User: What is the starting design, and how does it sit on its target?

The target is an HTH luxR-type domain-containing protein from a Cytophagales bacterium: MAYFRGKKEAGAALSNLSERELEIIKEIAVGGSSVDIAERLHLSAHTVRTHRRNILHKLGIKNTAELIHTAMENGWI

The starting antibody Fv: VH: QVQLVQSGAEVRKPGASVKVSCKASGDNFKKYPKSWVRQAPGQGLEWMGSIDPKYGTIAYAQKFQGRVTITADESTSTAYMELSSLRSEDTAIYYCARQLFPYAFFDSWGKGTLVTVSS VL: DIQMTQSPSTLSASIGDRVTITCRASEGISNYLAWYQQKPGKAPKLLIYKASTLQSGAPSRFSGSGSGTDFTLTISSLQPDDFATYYCQQVYGETDTFGGGTKLEIK

Backbone model:
Amino acid sequence: MAYFRGKKEAGAALSNLSERELEIIKEIAVGGSSVDIAERLHLSAHTVRTHRRNILHKLGIKNTAELIHTAMENGWI
Amino acid sequence: QVQLVQSGAEVRKPGASVKVSCKASGDNFKKYPKSWVRQAPGQGLEWMGSIDPKYGTIAYAQKFQGRVTITADESTSTAYMELSSLRSEDTAIYYCARQLFPYAFFDSWGKGTLVTVSS
Amino acid sequence: DIQMTQSPSTLSASIGDRVTITCRASEGISNYLAWYQQKPGKAPKLLIYKASTLQSGAPSRFSGSGSGTDFTLTISSLQPDDFATYYCQQVYGETDTFGGGTKLEIK
Repeated sequence: MAYFRGKKEAGAALSNLSERELEIIKEIAVGGSSVDIAERLHLSAHTVRTHRRNILHKLGIKNTAELIHTAMENGWI
Repeated sequence: QVQLVQSGAEVRKPGASVKVSCKASGDNFKKYPKSWVRQAPGQGLEWMGSIDPKYGTIAYAQKFQGRVTITADESTSTAYMELSSLRSEDTAIYYCARQLFPYAFFDSWGKGTLVTVSS
Repeated sequence: DIQMTQSPSTLSASIGDRVTITCRASEGISNYLAWYQQKPGKAPKLLIYKASTLQSGAPSRFSGSGSGTDFTLTISSLQPDDFATYYCQQVYGETDTFGGGTKLEIK
């Protein structure tokens, strides 16, 4: 059985990834720390850190490099 | 004009819990994450955790994971920190602080709440 | 976690002295560093953020410099009000960490 993250438009809810979480994954791929991302997105650094941690947990992924790899394979970035 | 008013000093026995409040005024409560930092007597500053009321996101320092609960009540503009299973080494002043958006620097601090844990 | 090492831990100085306090990060933190001043019995107070930006209301005799791993807080001419403990804080990493503090005492 294939891992389903849901369709990007209608299926984002099925993957448990919100539009905000997908936006943060794209910013992680651009690079920089959570505080750099916070400045770019006008979010608190606290919230970016929390989203980064929650994304890794939801996807069962242990680090940023693995996250970027997964995001590339799924076409999120 | 930002003000963080904390609840008063507490005395507890080992094994008990304590809940400290931090009422914010003079700003938009939801815009600014609140952080909890403690300082044991004669010691430095130790971050415990933070909450962003706008998104409901909560983070805890690993040392306190499982013992600390941080919450916020938007209707009263109040953040709370509860520490359970208290030990004598938890004797400290507990500060709440507001983050300087968008950074995690602390631009406003409460006066602190002394929690004394003694048998 | 990014470790912050402050030095010295205690510094004795006289009014009018130029004082420097240093903070070193275990890895590069760009300019995401703050300095706090804390007097006995009081909460810490933000003095400088983003390594060199003076907080509103802080005296102009305070300045911060540095980037990457090495940071300095300077007081150009020490005043009686400046005897306190100073802490650095990094916010670059995924957690906040403080330095161990520098207690500035009257000589």

Reply: Every structure and effect described here is a prediction, with no binding measurements behind it. HC and LC mark the antibody's heavy and light chains, each numbered sequentially; residues without a chain label belong to the target.

HC CDR-H2 lies against the helix bearing H46, T47 and T50. HC F101 covers the H42–S44 loop, while HC P102 and HC Y103 reach E39. LC CDR-L3 holds R49 through backbone hydrogen bonds and a salt bridge from LC D96.

User: What does the first step, HC A104→D/LC G93→W, do?

Reply: It is predicted to be deleterious. HC A104, in CDR-H3, only grazes A45 and R49. Aspartate gains a salt bridge to R49, but LC D96 loses its own, so the acids may compete. LC W93 keeps the backbone bond to R49.

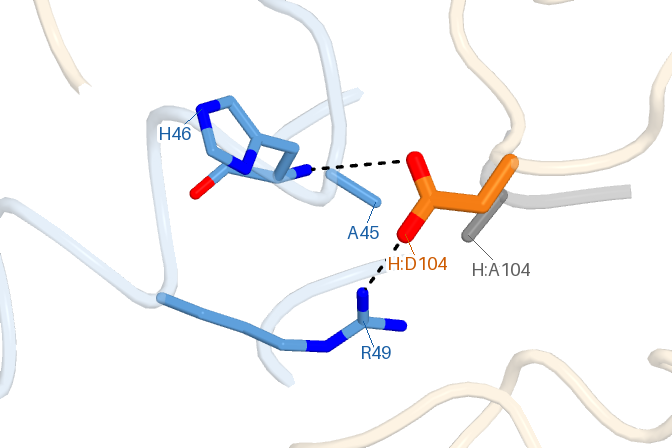
HC A104→D beside A45, H46 and R49, with the old side chain gray, the new one orange and target residues blue. Here and below, any dashes link polar atoms that lie close in one sampled model; a bond that most other predictions lack is treated as absent in the text.

User: And HC A104→L/LC G93→Q?

Reply: This is expected to hurt, and the complex cannot be placed reliably. Both substitutions enlarge small residues near R49, so crowding is plausible.

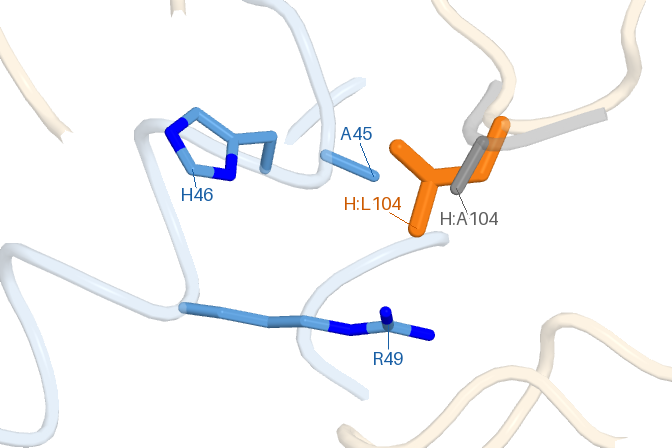
HC A104→L with A45, H46 and R49.

User: What about HC P33→E/HC F101→E?

Reply: The variant is predicted to bind worse, with no dependable binding mode. HC P33, in CDR-H1, rests against S44 and H46, and HC F101 against the adjoining loop. Two carboxylates may be costly to bury where nonpolar rings sat.

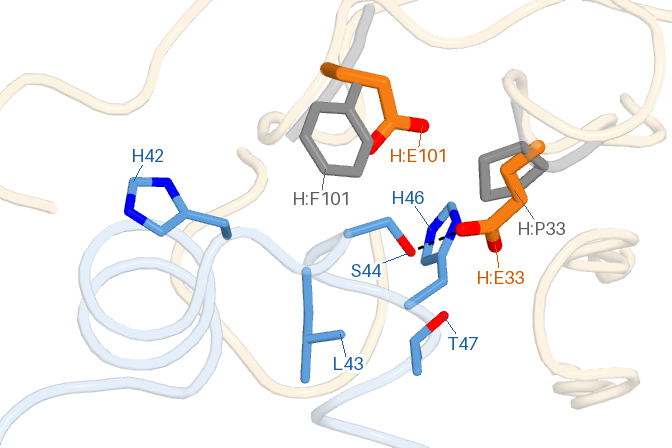
HC P33→E/HC F101→E near H42, L43, S44 and H46.

User: How does HC I51→L/HC T57→N fare in CDR-H2?

Reply: It is predicted to be neutral, so the starting design remains the incumbent, the best so far. Either residue at HC 51 only brushes H46. HC N57 keeps the backbone bond to H46 and the contact with T50 but drops threonine's other hydrogen bonds to H46 and T47, which seem dispensable.

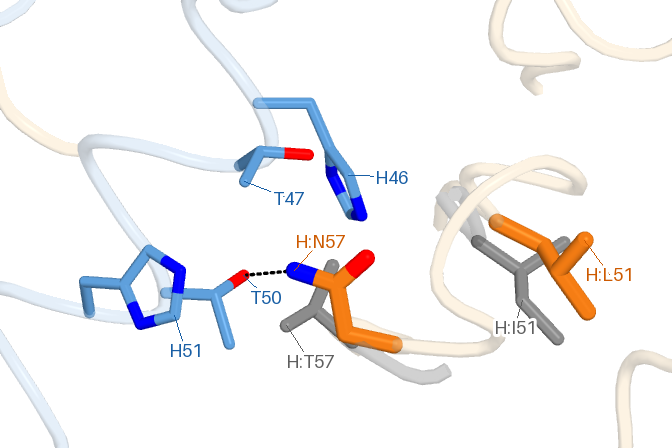
HC I51→L/HC T57→N beside H46, T47, T50 and H51.

User: And HC F101→L/LC Y92→I?

Reply: The pair is expected to hurt. Leucine touches only S44, whereas phenylalanine also covered H42 and L43. LC I92 trades tyrosine's S33 contact for V35, which HC Y103 leaves. Reduced coverage of the loop may contribute.

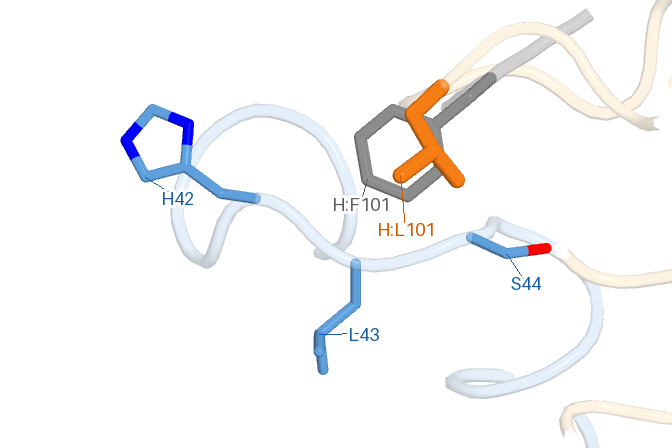
HC F101→L against H42, L43 and S44.

User: What comes of HC S50→Y/HC Y55→E?

Reply: This is predicted to be beneficial and becomes the incumbent. Serine merely touched H46; HC Y50 lies against H46 and T47 and hydrogen-bonds to the H46 backbone and T50. HC E55 retains the old tyrosine's contacts with L43 and T47, adding a salt bridge to R20 and a hydrogen bond to H51. Both CDR-H2 changes look complementary to this polar surface, though their shares cannot be separated.

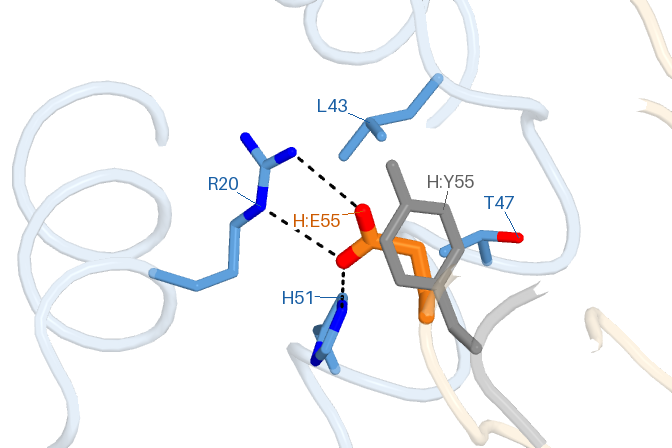
HC Y55→E among R20, L43, T47 and H51.

User: From there, what about HC P33→L/LC D96→H?

Reply: It is predicted to bind much worse, and its placement is uncertain. HC P33 now only skims S44 and T47, while LC D96 hydrogen-bonds to H46. Histidine removes an acid suited to that partner, and replacing proline may also reshape CDR-H1.

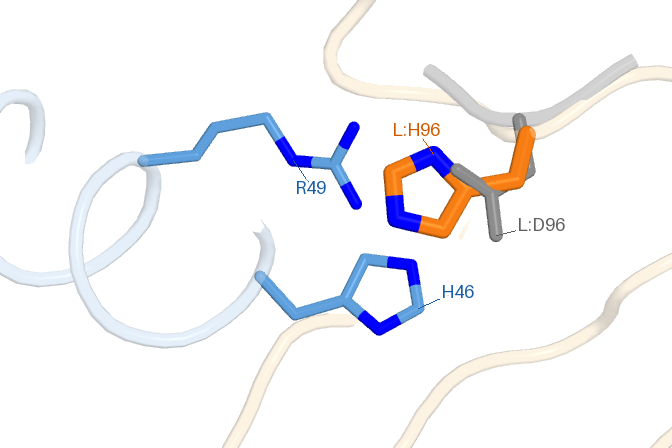
LC D96→H near H46 and R49, with the variant laid onto the earlier design's pose.

User: And HC D52→H/LC Y32→F?

Reply: These are expected to hurt badly, leaving no trustworthy arrangement. HC D52 sits against T47 and hydrogen-bonds to it, a fit that a larger ring might spoil. In CDR-L1, LC Y32 touches V35 and bonds to D36, presumably through the hydroxyl that phenylalanine lacks. Either could matter.

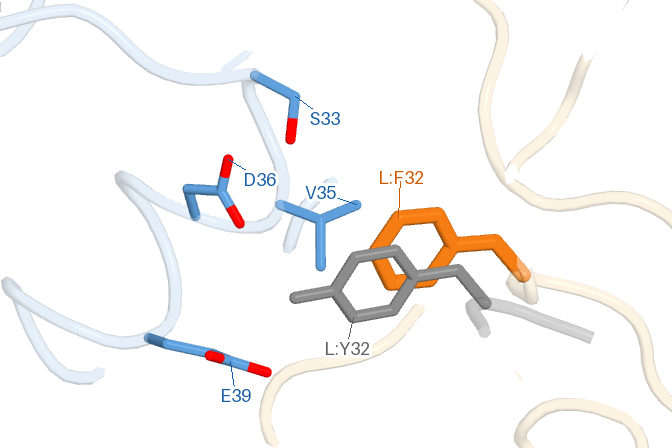
LC Y32→F with S33, V35, D36 and E39.

User: What does HC P102→T/HC Y103→F do in CDR-H3?

Reply: The predicted effect is neutral, and the incumbent stays. Both new residues still touch E39, but HC 102 loses its backbone bond to A45, and HC 103 its E39 hydrogen bond and V35 contact. LC Y92 picks up V35, perhaps compensating.

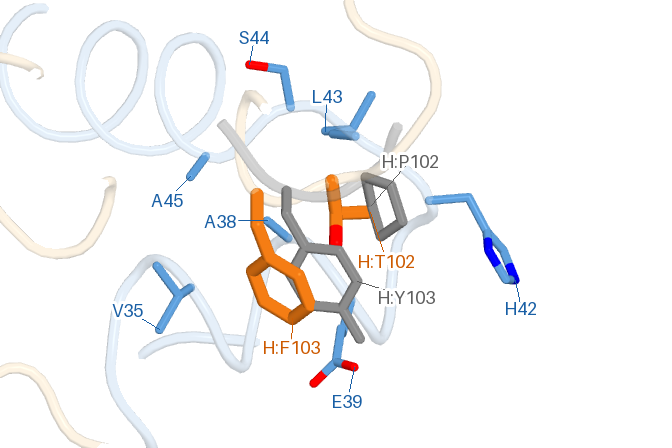
HC P102→T/HC Y103→F around V35, E39 and A45.

User: What about HC F101→K/LC Y32→F?

Reply: This design is predicted to bind better and is carried forward. HC F101 lay against H42 and L43; lysine runs along L43 and S44 and hydrogen-bonds to the H42 backbone. Its hydrocarbon stem and amine tip plausibly suit a loop offering both a leucine and an exposed carbonyl. LC F32 keeps V35 without the D36 bond, and HC P102 gains V35. Since LC Y32→F is tolerated here, suspicion for its earlier setback shifts toward HC D52→H.

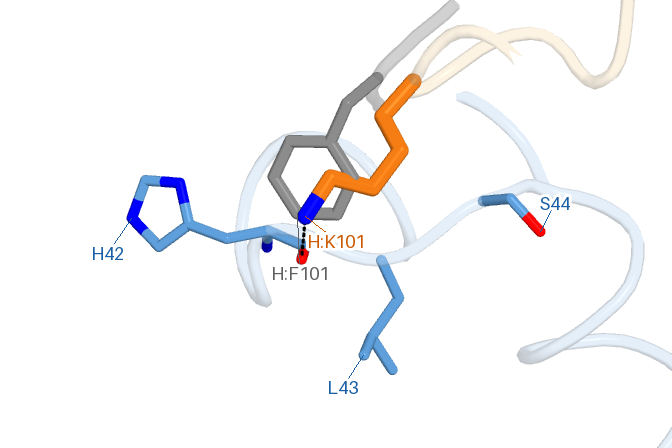
HC F101→K beside H42, L43 and S44.

User: Next, HC K101→T/HC A104→L?

Reply: That is predicted to be deleterious. Threonine keeps only L43, apparently too short to bond with H42. HC L104 extends alanine's H46 contact to S44 and A45, but HC Q99 loses its hydrogen bond to S44, and HC K54 comes close to the like-charged R20.

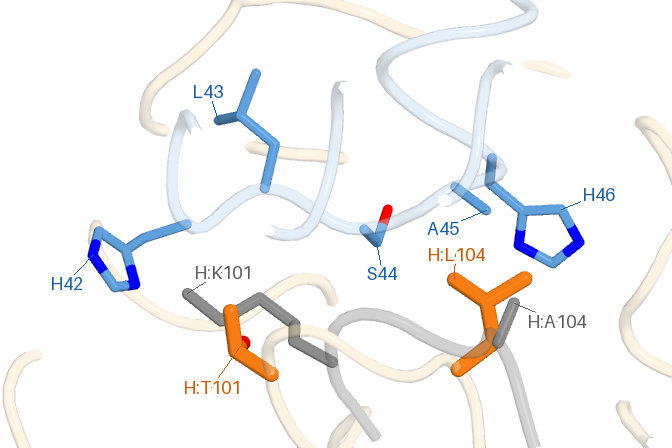
HC K101→T/HC A104→L along H42, L43, S44, A45 and H46.

User: And HC A59→P/HC P102→S?

Reply: Binding is predicted to be far worse, with no settled pose. HC P102 nestles against V35, A38 and E39 and bonds to the A45 backbone; serine offers less nonpolar surface. HC A59 hardly meets T50 and R53, but proline could distort the CDR-H2 backbone.

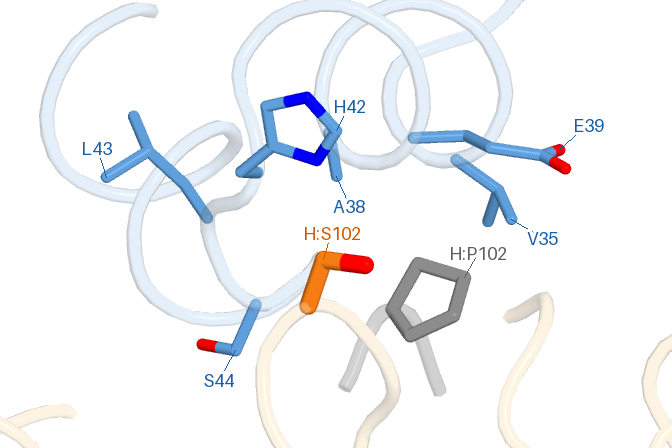
HC P102→S near V35, A38 and E39.

User: What if it is HC A59→P/LC V91→P?

Reply: This too is expected to hurt greatly, and no reliable complex emerges. LC V91 binds R49 through its backbone, which proline could bend out of position. HC A59→P is common to both steps, making it suspect, though it is never tested alone.

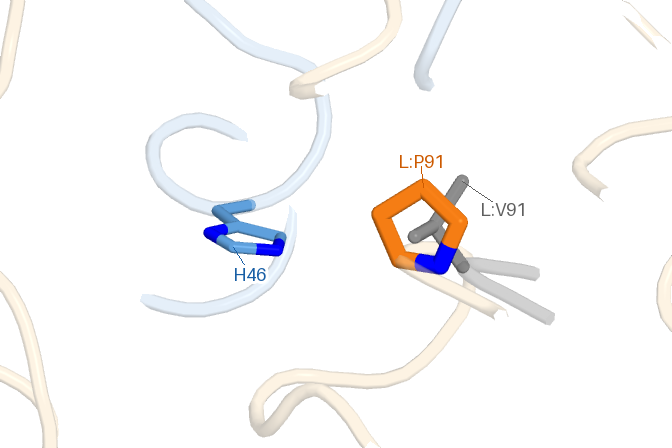
LC V91→P beside H46.

User: How about HC Y50→S/HC E55→D?

Reply: It is predicted to be strongly deleterious, and the binding mode is unclear. Serine gives up the ring that spans H46 and T50. Aspartate keeps the charge but is one carbon shorter, possibly too short to engage both R20 and H51.

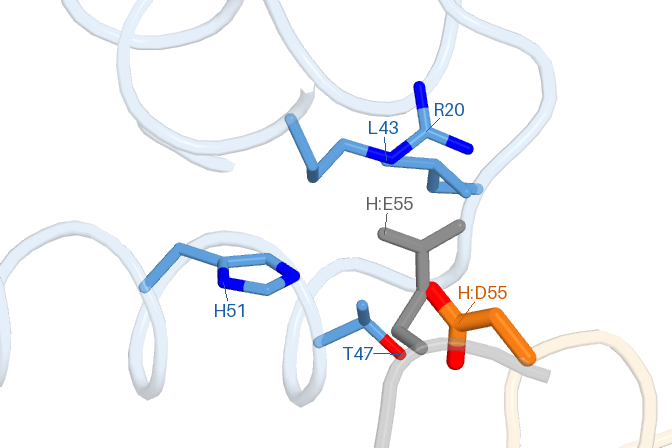
HC E55→D with R20, L43, T47 and H51.

User: And HC D52→E/LC F32→W?

Reply: The variant is predicted to bind much worse. HC E52 still hydrogen-bonds to T47 but no longer sits snugly against it, and LC W32 still touches V35. CDR-H3 loses the bonds from HC Q99 to S44 and HC K101 to H42. Extra bulk may shift the fit, though the contacts hardly explain so large a drop.

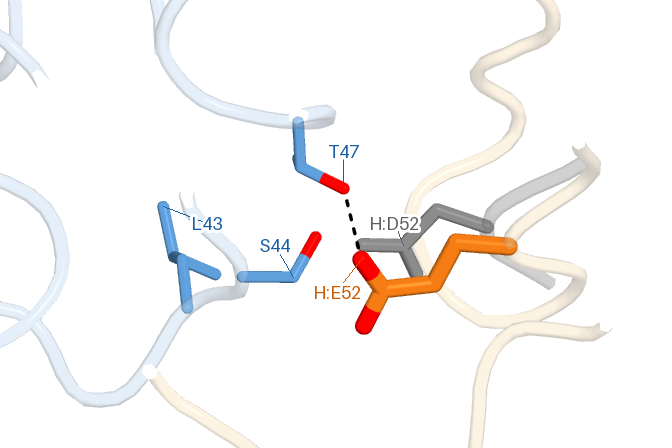
HC D52→E next to L43, S44 and T47.

User: What does LC G93→M/LC D96→N do in CDR-L3?

Reply: A large deleterious effect is predicted, without a credible docked structure. LC G93 holds R49 through its backbone, and a side chain may restrict that conformation. Asparagine removes the charge from LC D96, a hydrogen-bond partner of H46.

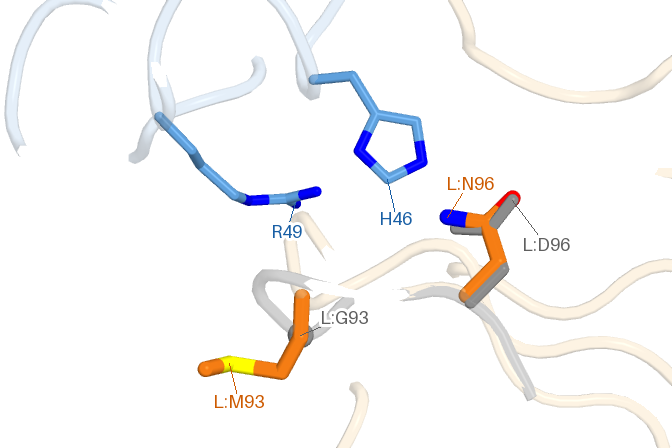
LC G93→M/LC D96→N near H46 and R49, with the variant laid onto the earlier design's pose.

User: And HC P102→E/LC F32→Y?

Reply: This is expected to hurt. Glutamate leaves proline's site at V35, A38, E39 and A45 to bond with H42, perhaps repelled by E39. HC K101 loses its hold on the loop. LC Y32 keeps V35 and bonds to E39, as does LC K50, but these gains apparently fall short.

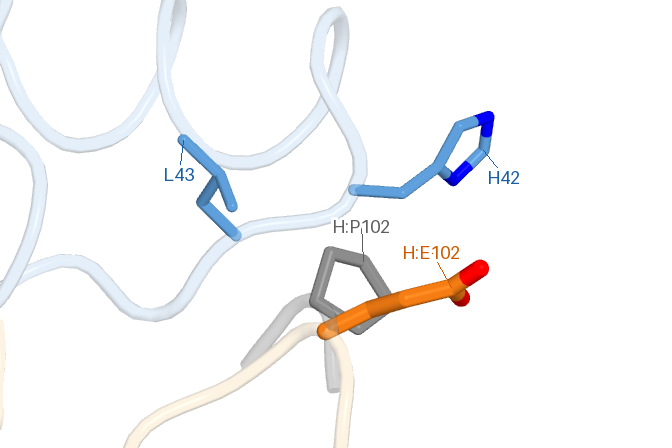
HC P102→E beside H42 and L43, with the old binder laid onto the new pose.

User: What about HC Y50→S/HC P53→L?

Reply: It is predicted to bind worse. Serine still touches and hydrogen-bonds to H46 but misses T50, and HC P102 slips off V35 and A38. Neither residue at HC 53 makes a lasting target contact, so the missing tyrosine is a likely cause, though a change in loop shape remains possible.

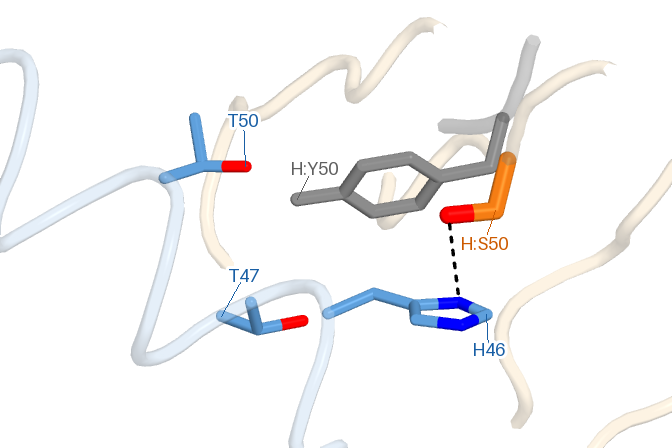
HC Y50→S against H46, T47 and T50.

User: Which design comes out best, and what does this target want?

Reply: The incumbent carrying HC S50→Y/HC Y55→E/HC F101→K/LC Y32→F is predicted to bind far better than the start, with moderate confidence in its interface.

Its sequence: VH: QVQLVQSGAEVRKPGASVKVSCKASGDNFKKYPKSWVRQAPGQGLEWMGYIDPKEGTIAYAQKFQGRVTITADESTSTAYMELSSLRSEDTAIYYCARQLKPYAFFDSWGKGTLVTVSS VL: DIQMTQSPSTLSASIGDRVTITCRASEGISNFLAWYQQKPGKAPKLLIYKASTLQSGAPSRFSGSGSGTDFTLTISSLQPDDFATYYCQQVYGETDTFGGGTKLEIK

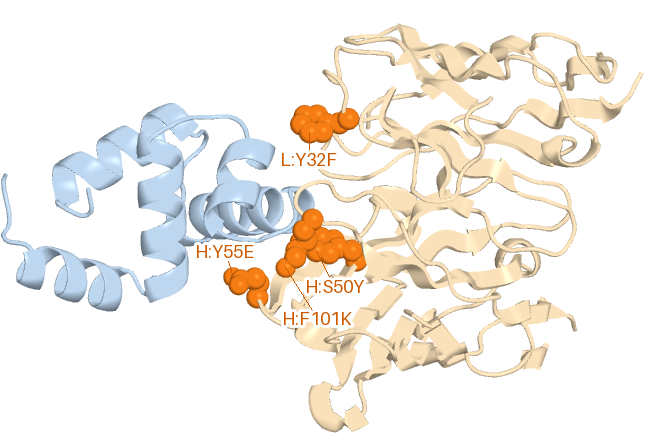
The final complex, with the target pale blue, the binder pale orange and side chains that differ from the start as orange spheres.

The predictions favor side chains that combine close packing with a well-placed polar group. On the H46 helix, that means tyrosine at HC 50, a short acid at HC 52 for T47, and glutamate at HC 55 reaching R20 and H51. The H42–S44 loop suits a long hydrogen-bond donor such as HC K101, supported by HC Q99. Around V35, nonpolar HC P102 and LC F32 fit, although threonine at HC 102 is tolerated alongside HC F103. In CDR-L3, the backbone of LC 91–93 holds R49, LC E94 pairs with R53, and LC D96 bonds to H46.

The predictions argue against enlarging HC D52, HC A104 or LC G93, shortening HC Y50, HC E55 or HC K101, placing acids at HC 101 or 102, removing the LC D96 charge, replacing HC P33, and introducing proline at HC 59 or LC 91. Every substitution comes paired with another, so these individual preferences remain inferences.